# Designing a minibinder against a DUF4157 domain-containing protein

The target is a DUF4157 domain-containing protein from Serinibacter arcticus.

Target sequence: MVPTDDPTLNCGFGAPGAETFVYVGCYQARYKDIVFVWWNDGSTEAQRKFLVAHEFSHWRQWNDHFAVMNAASRQGFFTDSQAWRDAVESDASCRVLSWGGYSADVVSSSSTPCTTDGWYEGWLVDAGVALGVQL

Starting minibinder sequence: RRFFDDRLGDDDTVIIFIIVIPDEDEDSKPTIVTIRLEEDDDYLTAYAWYRKPDGSTEHYVVTMPKDTSIATIIDVIVELAEKL

Structure prediction before any mutation:
Amino acid sequence: MVPTDDPTLNCGFGAPGAETFVYVGCYQARYKDIVFVWWNDGSTEAQRKFLVAHEFSHWRQWNDHFAVMNAASRQGFFTDSQAWRDAVESDASCRVLSWGGYSADVVSSSSTPCTTDGWYEGWLVDAGVALGVQL
Amino acid sequence: RRFFDDRLGDDDTVIIFIIVIPDEDEDSKPTIVTIRLEEDDDYLTAYAWYRKPDGSTEHYVVTMPKDTSIATIIDVIVELAEKL
């Protein structure tokens, strides 16, 4: 897959009518094994490292927890459940914090903070089942 | 913590990072850095390349032990993209 300088083609950023909040990175299972990151002007080194790590964590979610991620996708949860999308984003950021070496302040002030109290490896699978994802 | 866990296939041995870096000149196209991270039997290797404004291409290669922590691997990815 050849990268492009148009983030709308890679991550859907900047489309007309887009939210006031701009995604600056993404992972999409459709582009298996590819992480996209757009570094905005003014981001700090710590923010840049976290952004890359956060999107890499999505790659790990699809590799480590494929069953729940695939089931949620087939059952429309990514489209239809804000709770599921929030869980996926929180899980990704909490995983980054679990690796060590990342600023808790940078993560908590980001657009994708770790909001899962008591996070553990496998939490996302349990969260998906609790939300009704049929494995 | 393993970077490329075996989860039933060869697909876990390569990941590509596409990092888009805006130019200070708003009328210029952003720089796109491509970093391919590969795992073999002994090492992790990051291959970075990008196209310079003059149309030439720069390439960098960094090799790391397979047991390099994830945070360190990400630091290397970020440093490669920033150093060009």
């Amino acid at each position: 897959m050849v990268p492009t300088d148009d983030p709308t083609l890679n991550c859907g950023f900047g489309a007309p009518g887009a939210e006031t909040f701009v995604y600056v990175g993404c992972y999409q299972a459709r582009y298996k094994d590819i992480v996209f990151v757009w570094w905005n002007d003014g981001s700090t080194e710590a923010q840049r490292k976290f952004l890359v790590a956060h999107e890499f964590s999505h790659w790990r979610q699809w590799n480590d927890h494929f069953a729940v991620m695939n089931a949620a996708s087939r059952q429309g949860f990514f489209t239809d459940s804000q709770a599921w999308r929030d869980a996926v984003e929180s899980d990704a950021s909490c995983r980054v914090l679990s690796w060590g070496g990342y600023s808790a302040d940078v993560v908590s002030s980001s657009s994708t903070p770790c909001t899962t109290d008591g996070w553990y490896e496998g939490w996302l699978v349990d969260a998906g089942v609790a939300l009704g994802v049929q494995l | 913590r393993r970077f490329f866990d075996d989860r039933l296939g060869d697909d876990d041995t390569v990941i590509i990072f596409i990092i888009v870096i805006p130019d200070e000149d708003e009328d210029s196209k952003p720089t796109i850095v491509t970093i391919r991270l590969e795992e073999d039997d002994d090492y992790l290797t990051a291959y970075a390349w990008y196209r310079k404004p003059d149309g030439s291409t720069e390439h960098y290669v960094v090799t790391m032990p397979k047991d390099t922590s994830i945070a360190t691997i990400i630091d290397v990815i970020v440093e490669l993209a920033e150093k060009l």

All structures and effects on binding described here are computed predictions, and none has been tested by experiment.

## Trial 1: R7L and D11G

With the binder substitutions R7L and D11G, the design scores level with the starting sequence, which remains the working design. R7, in the binder's N-terminal loop, hydrogen-bonds to target N63 and rests against N63 and F66. Leucine has no side-chain hydrogen-bond donor and keeps none of these contacts. Position 11 is free of the target as either residue. The arginine's interactions appear dispensable, although new packing between binder V14 and target W59 may offset their loss.

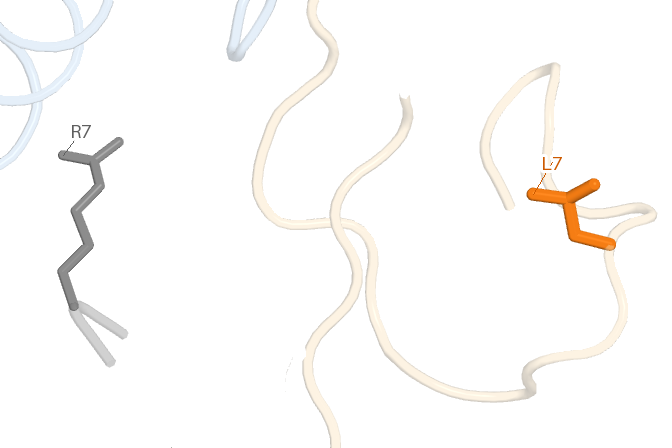
R7L, with the old binder overlaid on the new pose, the old side chain in gray and the new in orange; target residues, blue in the close-ups, are too distant to appear here. Throughout, dashed lines are the polar contacts of just the one model drawn; only those that persist from model to model count as bonds in the text.

## Trial 2: I16T and I21L

The modelled interface improves with I16T and I21L, and both enter the working design. Position 16 lies in the binder's first strand, which pairs with a target strand. Threonine, β-branched like isoleucine and well suited to a sheet, preserves the backbone hydrogen bonds to target D33 and V35 but gives up packing against I34. In the following loop, L21 lies against target W39 as I21 does, while binder P22 gains contact with target N40 and D41. A better-seated loop could explain the gain, but neither substitution can be credited alone.

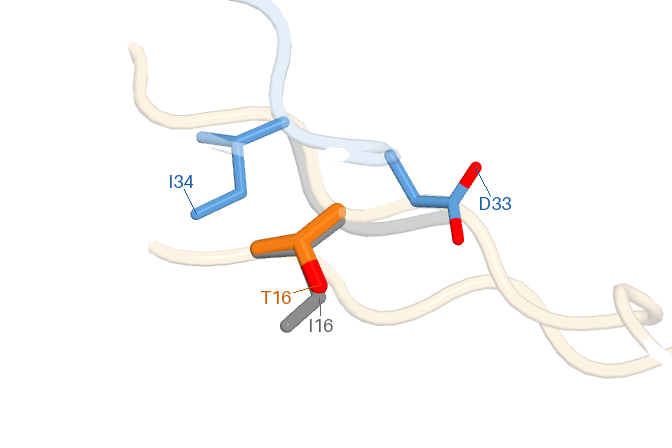
I16T beside target D33 and I34.

## Trial 3: R1T and F3L

R1T with F3L leaves predicted affinity about the same, and neither is kept. Position 1 has no lasting contact with the target as arginine or threonine. Binder F3 lies against target F56 and W59, whereas the smaller leucine reaches neither. Such aromatic packing can look important, but in this loop it seems to contribute little.

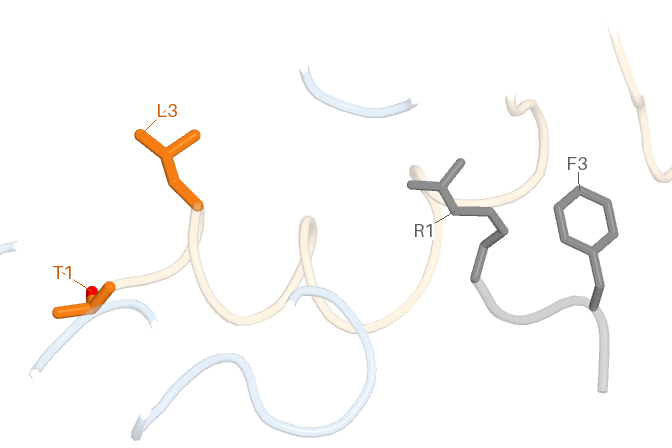
F3L and R1T, with the old binder overlaid on the new pose and no target residue near enough to draw.

## Trial 4: V78Q and E82D

The variant carrying V78Q and E82D scores far below the working design and is discarded. Both positions are on the binder's helix. V78 fits against target W39, K49 and V52. Glutamine loses V52, though it adds contact with R48 and a hydrogen bond to the backbone of target E45. Aspartate at 82, one methylene shorter than glutamate, still touches target W39 and escapes the like charge of E45, but loses the salt bridge to R48. Either a polar amide in a largely nonpolar site or the missing ion pair could account for the drop.

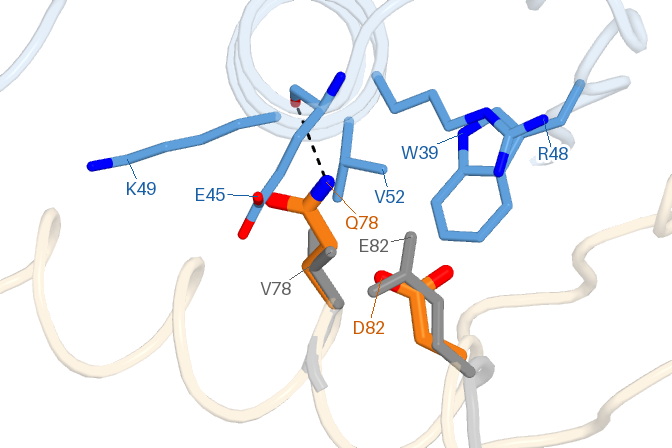
V78Q and E82D among target W39, E45, R48, K49 and V52.

## Trial 5: L8A and I77V

Introducing L8A and I77V makes no appreciable difference, so the working design stands. Loop position 8 does not engage the target, and helix position 77 only grazes target V52 with either side chain. Trimming these hydrophobic residues probably removes little surface from the interface.

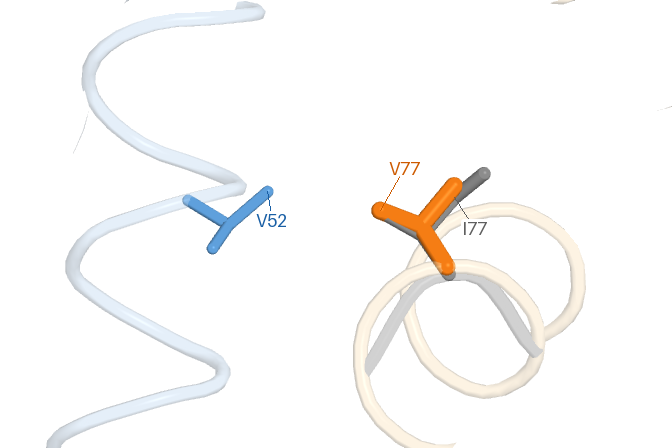
I77V near target V52.

## Trial 6: R1D and T16V

The combination of R1D and T16V scores on a par with the working design and is not adopted. Aspartate reverses the charge at position 1 without finding a steady partner. Valine replaces the hydroxyl of T16 with a methyl group and retains the backbone hydrogen bonds to target D33 and V35. This suggests that the strand pairing matters here and that the hydroxyl is unnecessary.

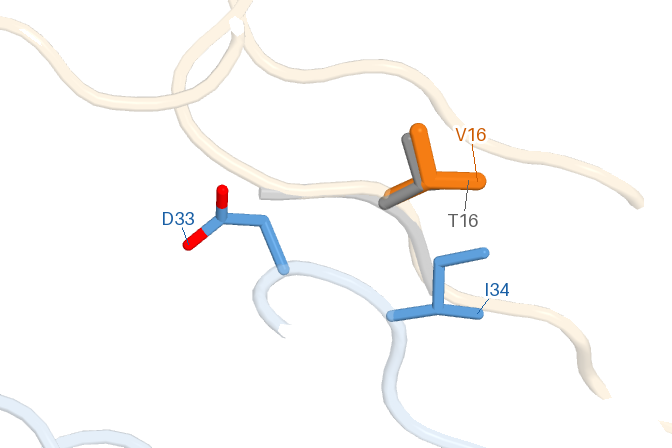
T16V beside target D33 and I34.

## Trial 7: I19L and V78I

Predicted affinity is lower with I19L and V78I, and both are dropped. The binder residues keep their partners: strand position 19 meets target V37 and W39, and helix position 78 meets W39, K49 and V52. The contacts therefore do not explain the decline. Since both side chains adjoin W39, shape may be responsible, with leucine shifting a branch point and isoleucine adding a carbon where space could be tight.

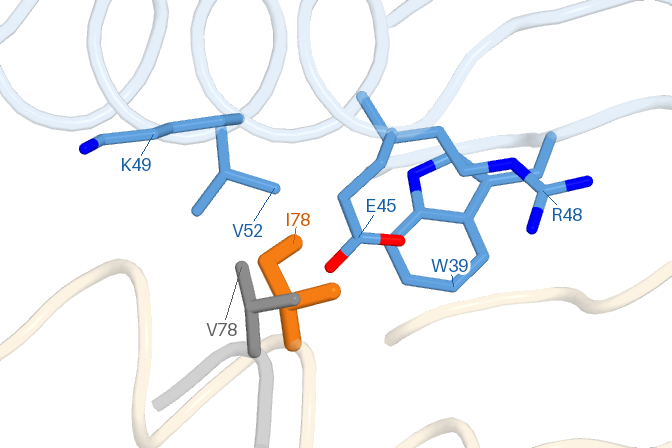
V78I among target W39, E45, R48, K49 and V52.

## Trial 8: R2K and A71H

R2K and A71H leave the modelled interface neither better nor worse, and the working design is retained. Position 2 stays positive and unengaged. On the binder's helix, A71 touches target Y102; histidine keeps this contact, reaches G101 and hydrogen-bonds to its backbone. Meanwhile, binder F3 loses its packing on target F56 and W59. There seems to be room for a larger residue at 71, though it brings no net benefit in this pair.

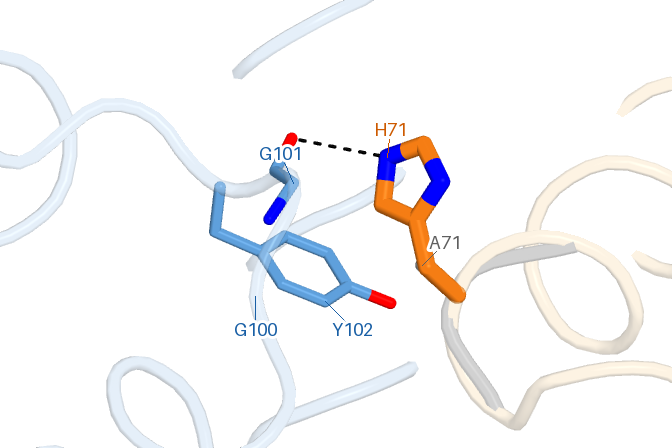
A71H beside target G100, G101 and Y102.

## Trial 9: I18H and A71V

With I18H and A71V, predicted affinity holds steady, and neither substitution is carried forward. In the binder's strand, histidine lies against target I34 and F36 just as isoleucine does, and the backbone bonds to V35 and V37 persist. Position 18 can apparently accept a more polar side chain. Valine at 71 adds target W99 to the existing Y102 contact, again showing that more contact need not mean a better design.

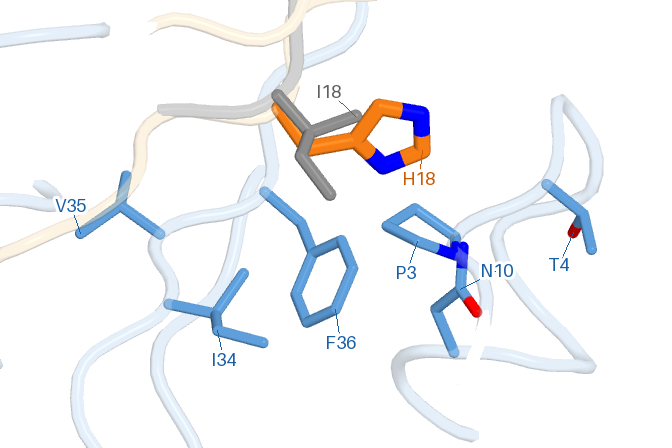
I18H near target P3, I34, V35 and F36.

## Trial 10: I15L and A81Y

The modelled interface deteriorates sharply with I15L and A81Y, and the pair is rejected. In the strand, L15 keeps the packing of I15 against target F56 and W59 and adds D33. On the helix, the small A81 sits against target W39; tyrosine also touches this residue and hydrogen-bonds to it.

The losses occur nearby. Binder V20 no longer makes its backbone hydrogen bond with target W39, binder F17 leaves target F56, and binder F3 leaves target W59. The bulky tyrosine may pry open the end of the strand pairing, or leucine may disturb the packing around F56. The trial cannot separate these possibilities.

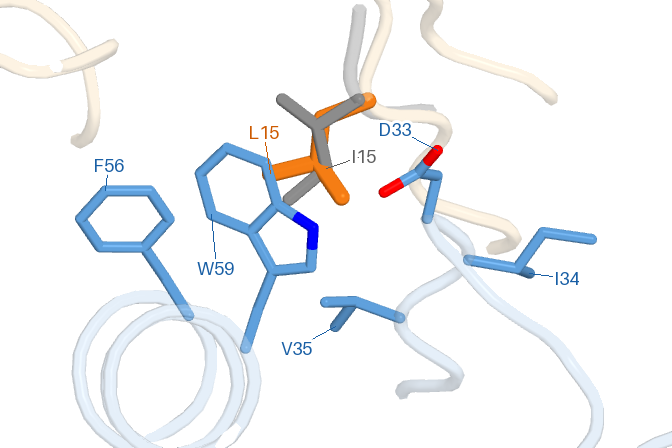
I15L among target D33, I34, V35, F56 and W59.

## Trial 11: R2E and I77E

The design bearing R2E and I77E scores about even with the working design, which stays in place. Position 2 lacks a stable target contact with either charge, and E77 brushes target V52 as lightly as isoleucine does. Position 77 probably lies at the rim of the interface, where a carboxylate can remain in water.

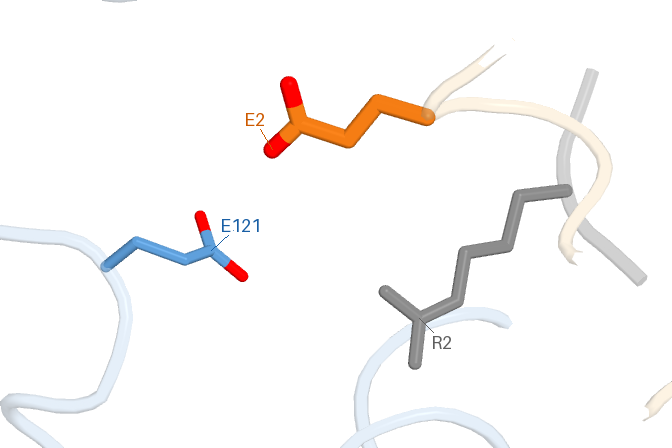
R2E with target E121, the old binder overlaid on the new pose.

## Trial 12: I19P and V20W

Predicted affinity is much lower after I19P and V20W, so neither is kept. In the working design, I19 packs against target V37 and W39, while V20 makes backbone hydrogen bonds to both and touches W38. Neither replacement holds any steady contact, and the binder adopts a different pose. Proline lacks an amide hydrogen and restricts the backbone, making it a poor strand residue, and tryptophan is far bulkier than valine. Either could break the pairing that appears to position the binder.

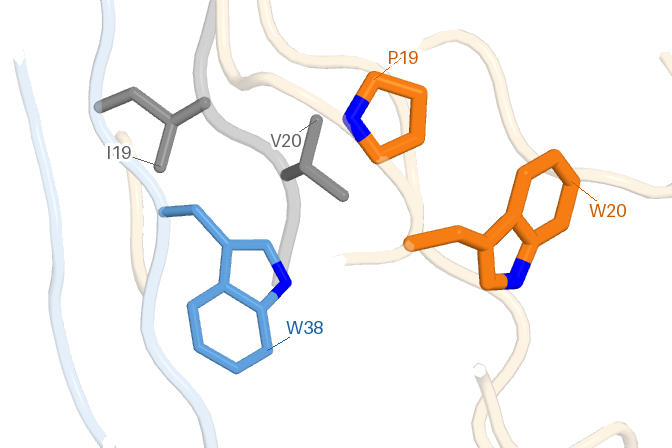
V20W and I19P with target W38, the old binder overlaid on the new pose.

## Trial 13: D12Y and D75Y

D12Y and D75Y have little net effect on the modelled interface, and the working design is unchanged. Loop residue D12 forms a salt bridge with target K32 but also lies near the negative D33; tyrosine removes both attraction and repulsion. On the helix, Y75 keeps the packing of D75 against target K49 without its salt bridge. These ion pairs seem expendable, perhaps because water competes for the charged groups.

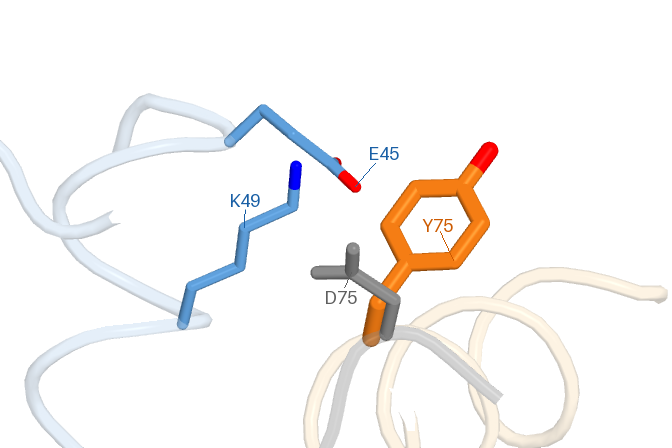
D75Y near target E45 and K49.

## Trial 14: F3M and V14M

Substituting methionine at two positions, F3M and V14M, gives a comparable result, and the variant is set aside. M3 gives up the aromatic packing against target F56 and W59 and only skims R60. At the start of the strand, M14 stays at the fringe of target D33 and W59, like valine. As with F3L, the ring at position 3 appears optional.

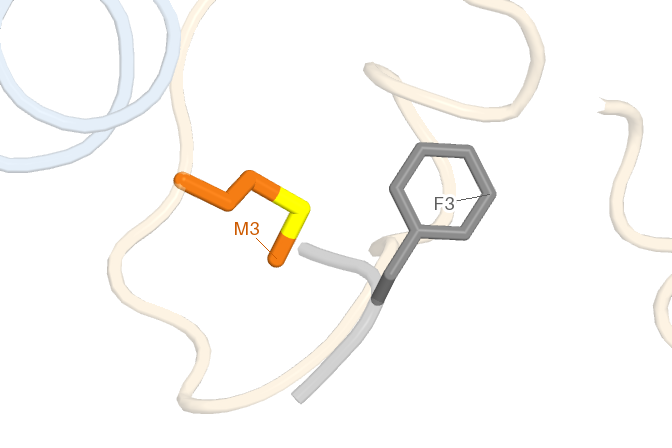
F3M, with the old binder overlaid on the new pose and no target residue within drawing range.

## Trial 15: I18Y and D23K

Predicted affinity is essentially unaltered by I18Y and D23K, and neither joins the working design. Tyrosine preserves the backbone bonds to target V35 and V37 and the packing against I34 and F36, and extends to target P3. In the loop, K23 comes only marginally into contact with target D41 despite their opposite charges. Together with I18H, this suggests that position 18 has space for a ring but no need of one.

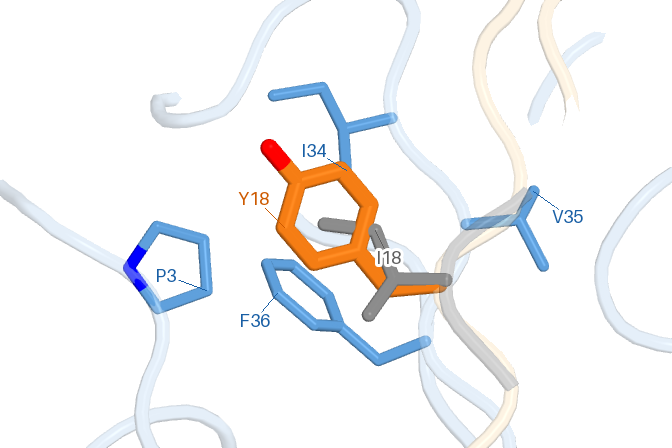
I18Y beside target P3, I34, V35 and F36.

## Trial 16: I18V and I74R

The I18V and I74R variant scores much like the working design and does not replace it. V18 keeps the strand pairing and target F36, exchanging I34 for target P7. On the helix, I74 packs against target K49, V52, A53 and F56. Arginine retains only K49, whose positive charge it shares, and reaches target Y102, forming a hydrogen bond. The pose shifts, and binder I77 now packs against target V52. This rearrangement may compensate for the lost hydrophobic contacts.

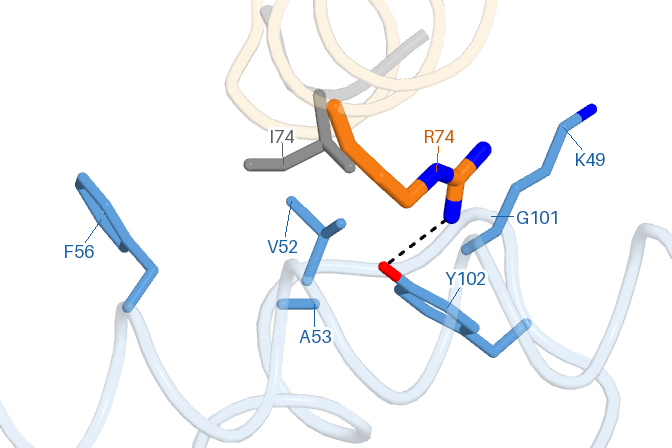
I74R among target K49, V52, A53, F56, G101 and Y102.

## Trial 17: R1E and T13K

With R1E and T13K, the variant scores above the working design and takes its place. Whereas R1 has no steady partner, E1 forms salt bridges with target R60 and R95 and both packs against and hydrogen-bonds to W99, despite the nearby negative D64. The backbones of binder R2 and F3 also gain hydrogen bonds to target R60. Loop position 13 makes no lasting contact before or after.

Glutamate plausibly anchors the N-terminus in this basic patch. Aspartate finds no such hold in trial 6, so reach may matter as well as charge. A contribution from T13K cannot be excluded, since the substitutions are only tried together.

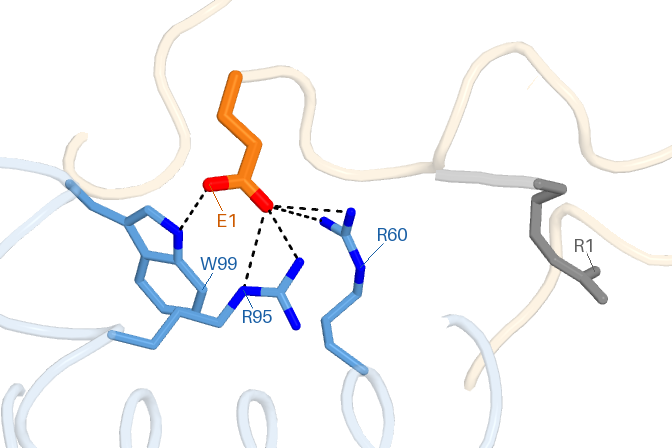
R1E with target R60, R95 and W99, the old binder overlaid on the new pose.

## The final design

The best design overall carries R1E, T13K, I16T and I21L. It scores above the starting design, and its interface is predicted with confidence.

Final sequence: ERFFDDRLGDDDKVITFIIVLPDEDEDSKPTIVTIRLEEDDDYLTAYAWYRKPDGSTEHYVVTMPKDTSIATIIDVIVELAEKL

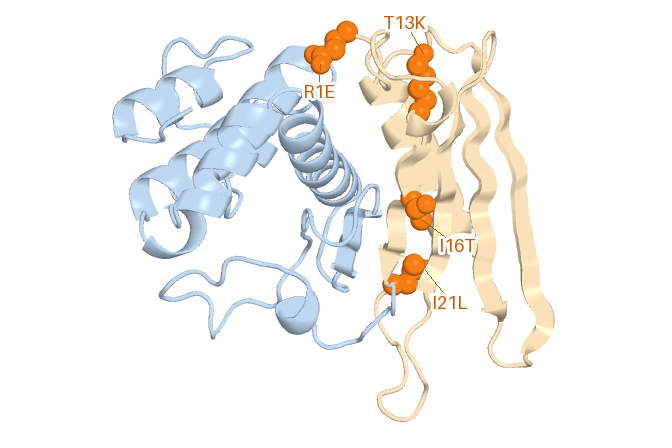
The final complex, with the target in pale blue, the binder in pale orange and side chains that differ from the start as orange spheres.

## What this target wants from a binder

The predictions favor an intact binder strand whose residues 16, 18 and 20 pair through the backbone with target D33, V35, V37 and W39. Threonine or valine serves at 16, and 18 accepts aliphatic or aromatic side chains. Between them, binder I15, F17 and I19 cover a hydrophobic surface formed by target V35, V37, W39, V52, F56 and W59. Proline at 19 with tryptophan at 20 is best avoided.

The fit around target W39 appears least forgiving. The models favor keeping β-branched I19 and V20, compact nonpolar V78 and small A81, along with E82, which reaches target R48. Every variant that enlarges 78 or 81 scores lower, although each carries a second substitution that may share responsibility.

At the N-terminus, the predictions favor a glutamate able to reach target R60, R95 and W99. Binder positions 2, 3, 71, 75 and 77 tolerate varied side chains, and added peripheral contacts bring little. None of them seems worth pursuing at the expense of the strand pairing or the close fit around W39.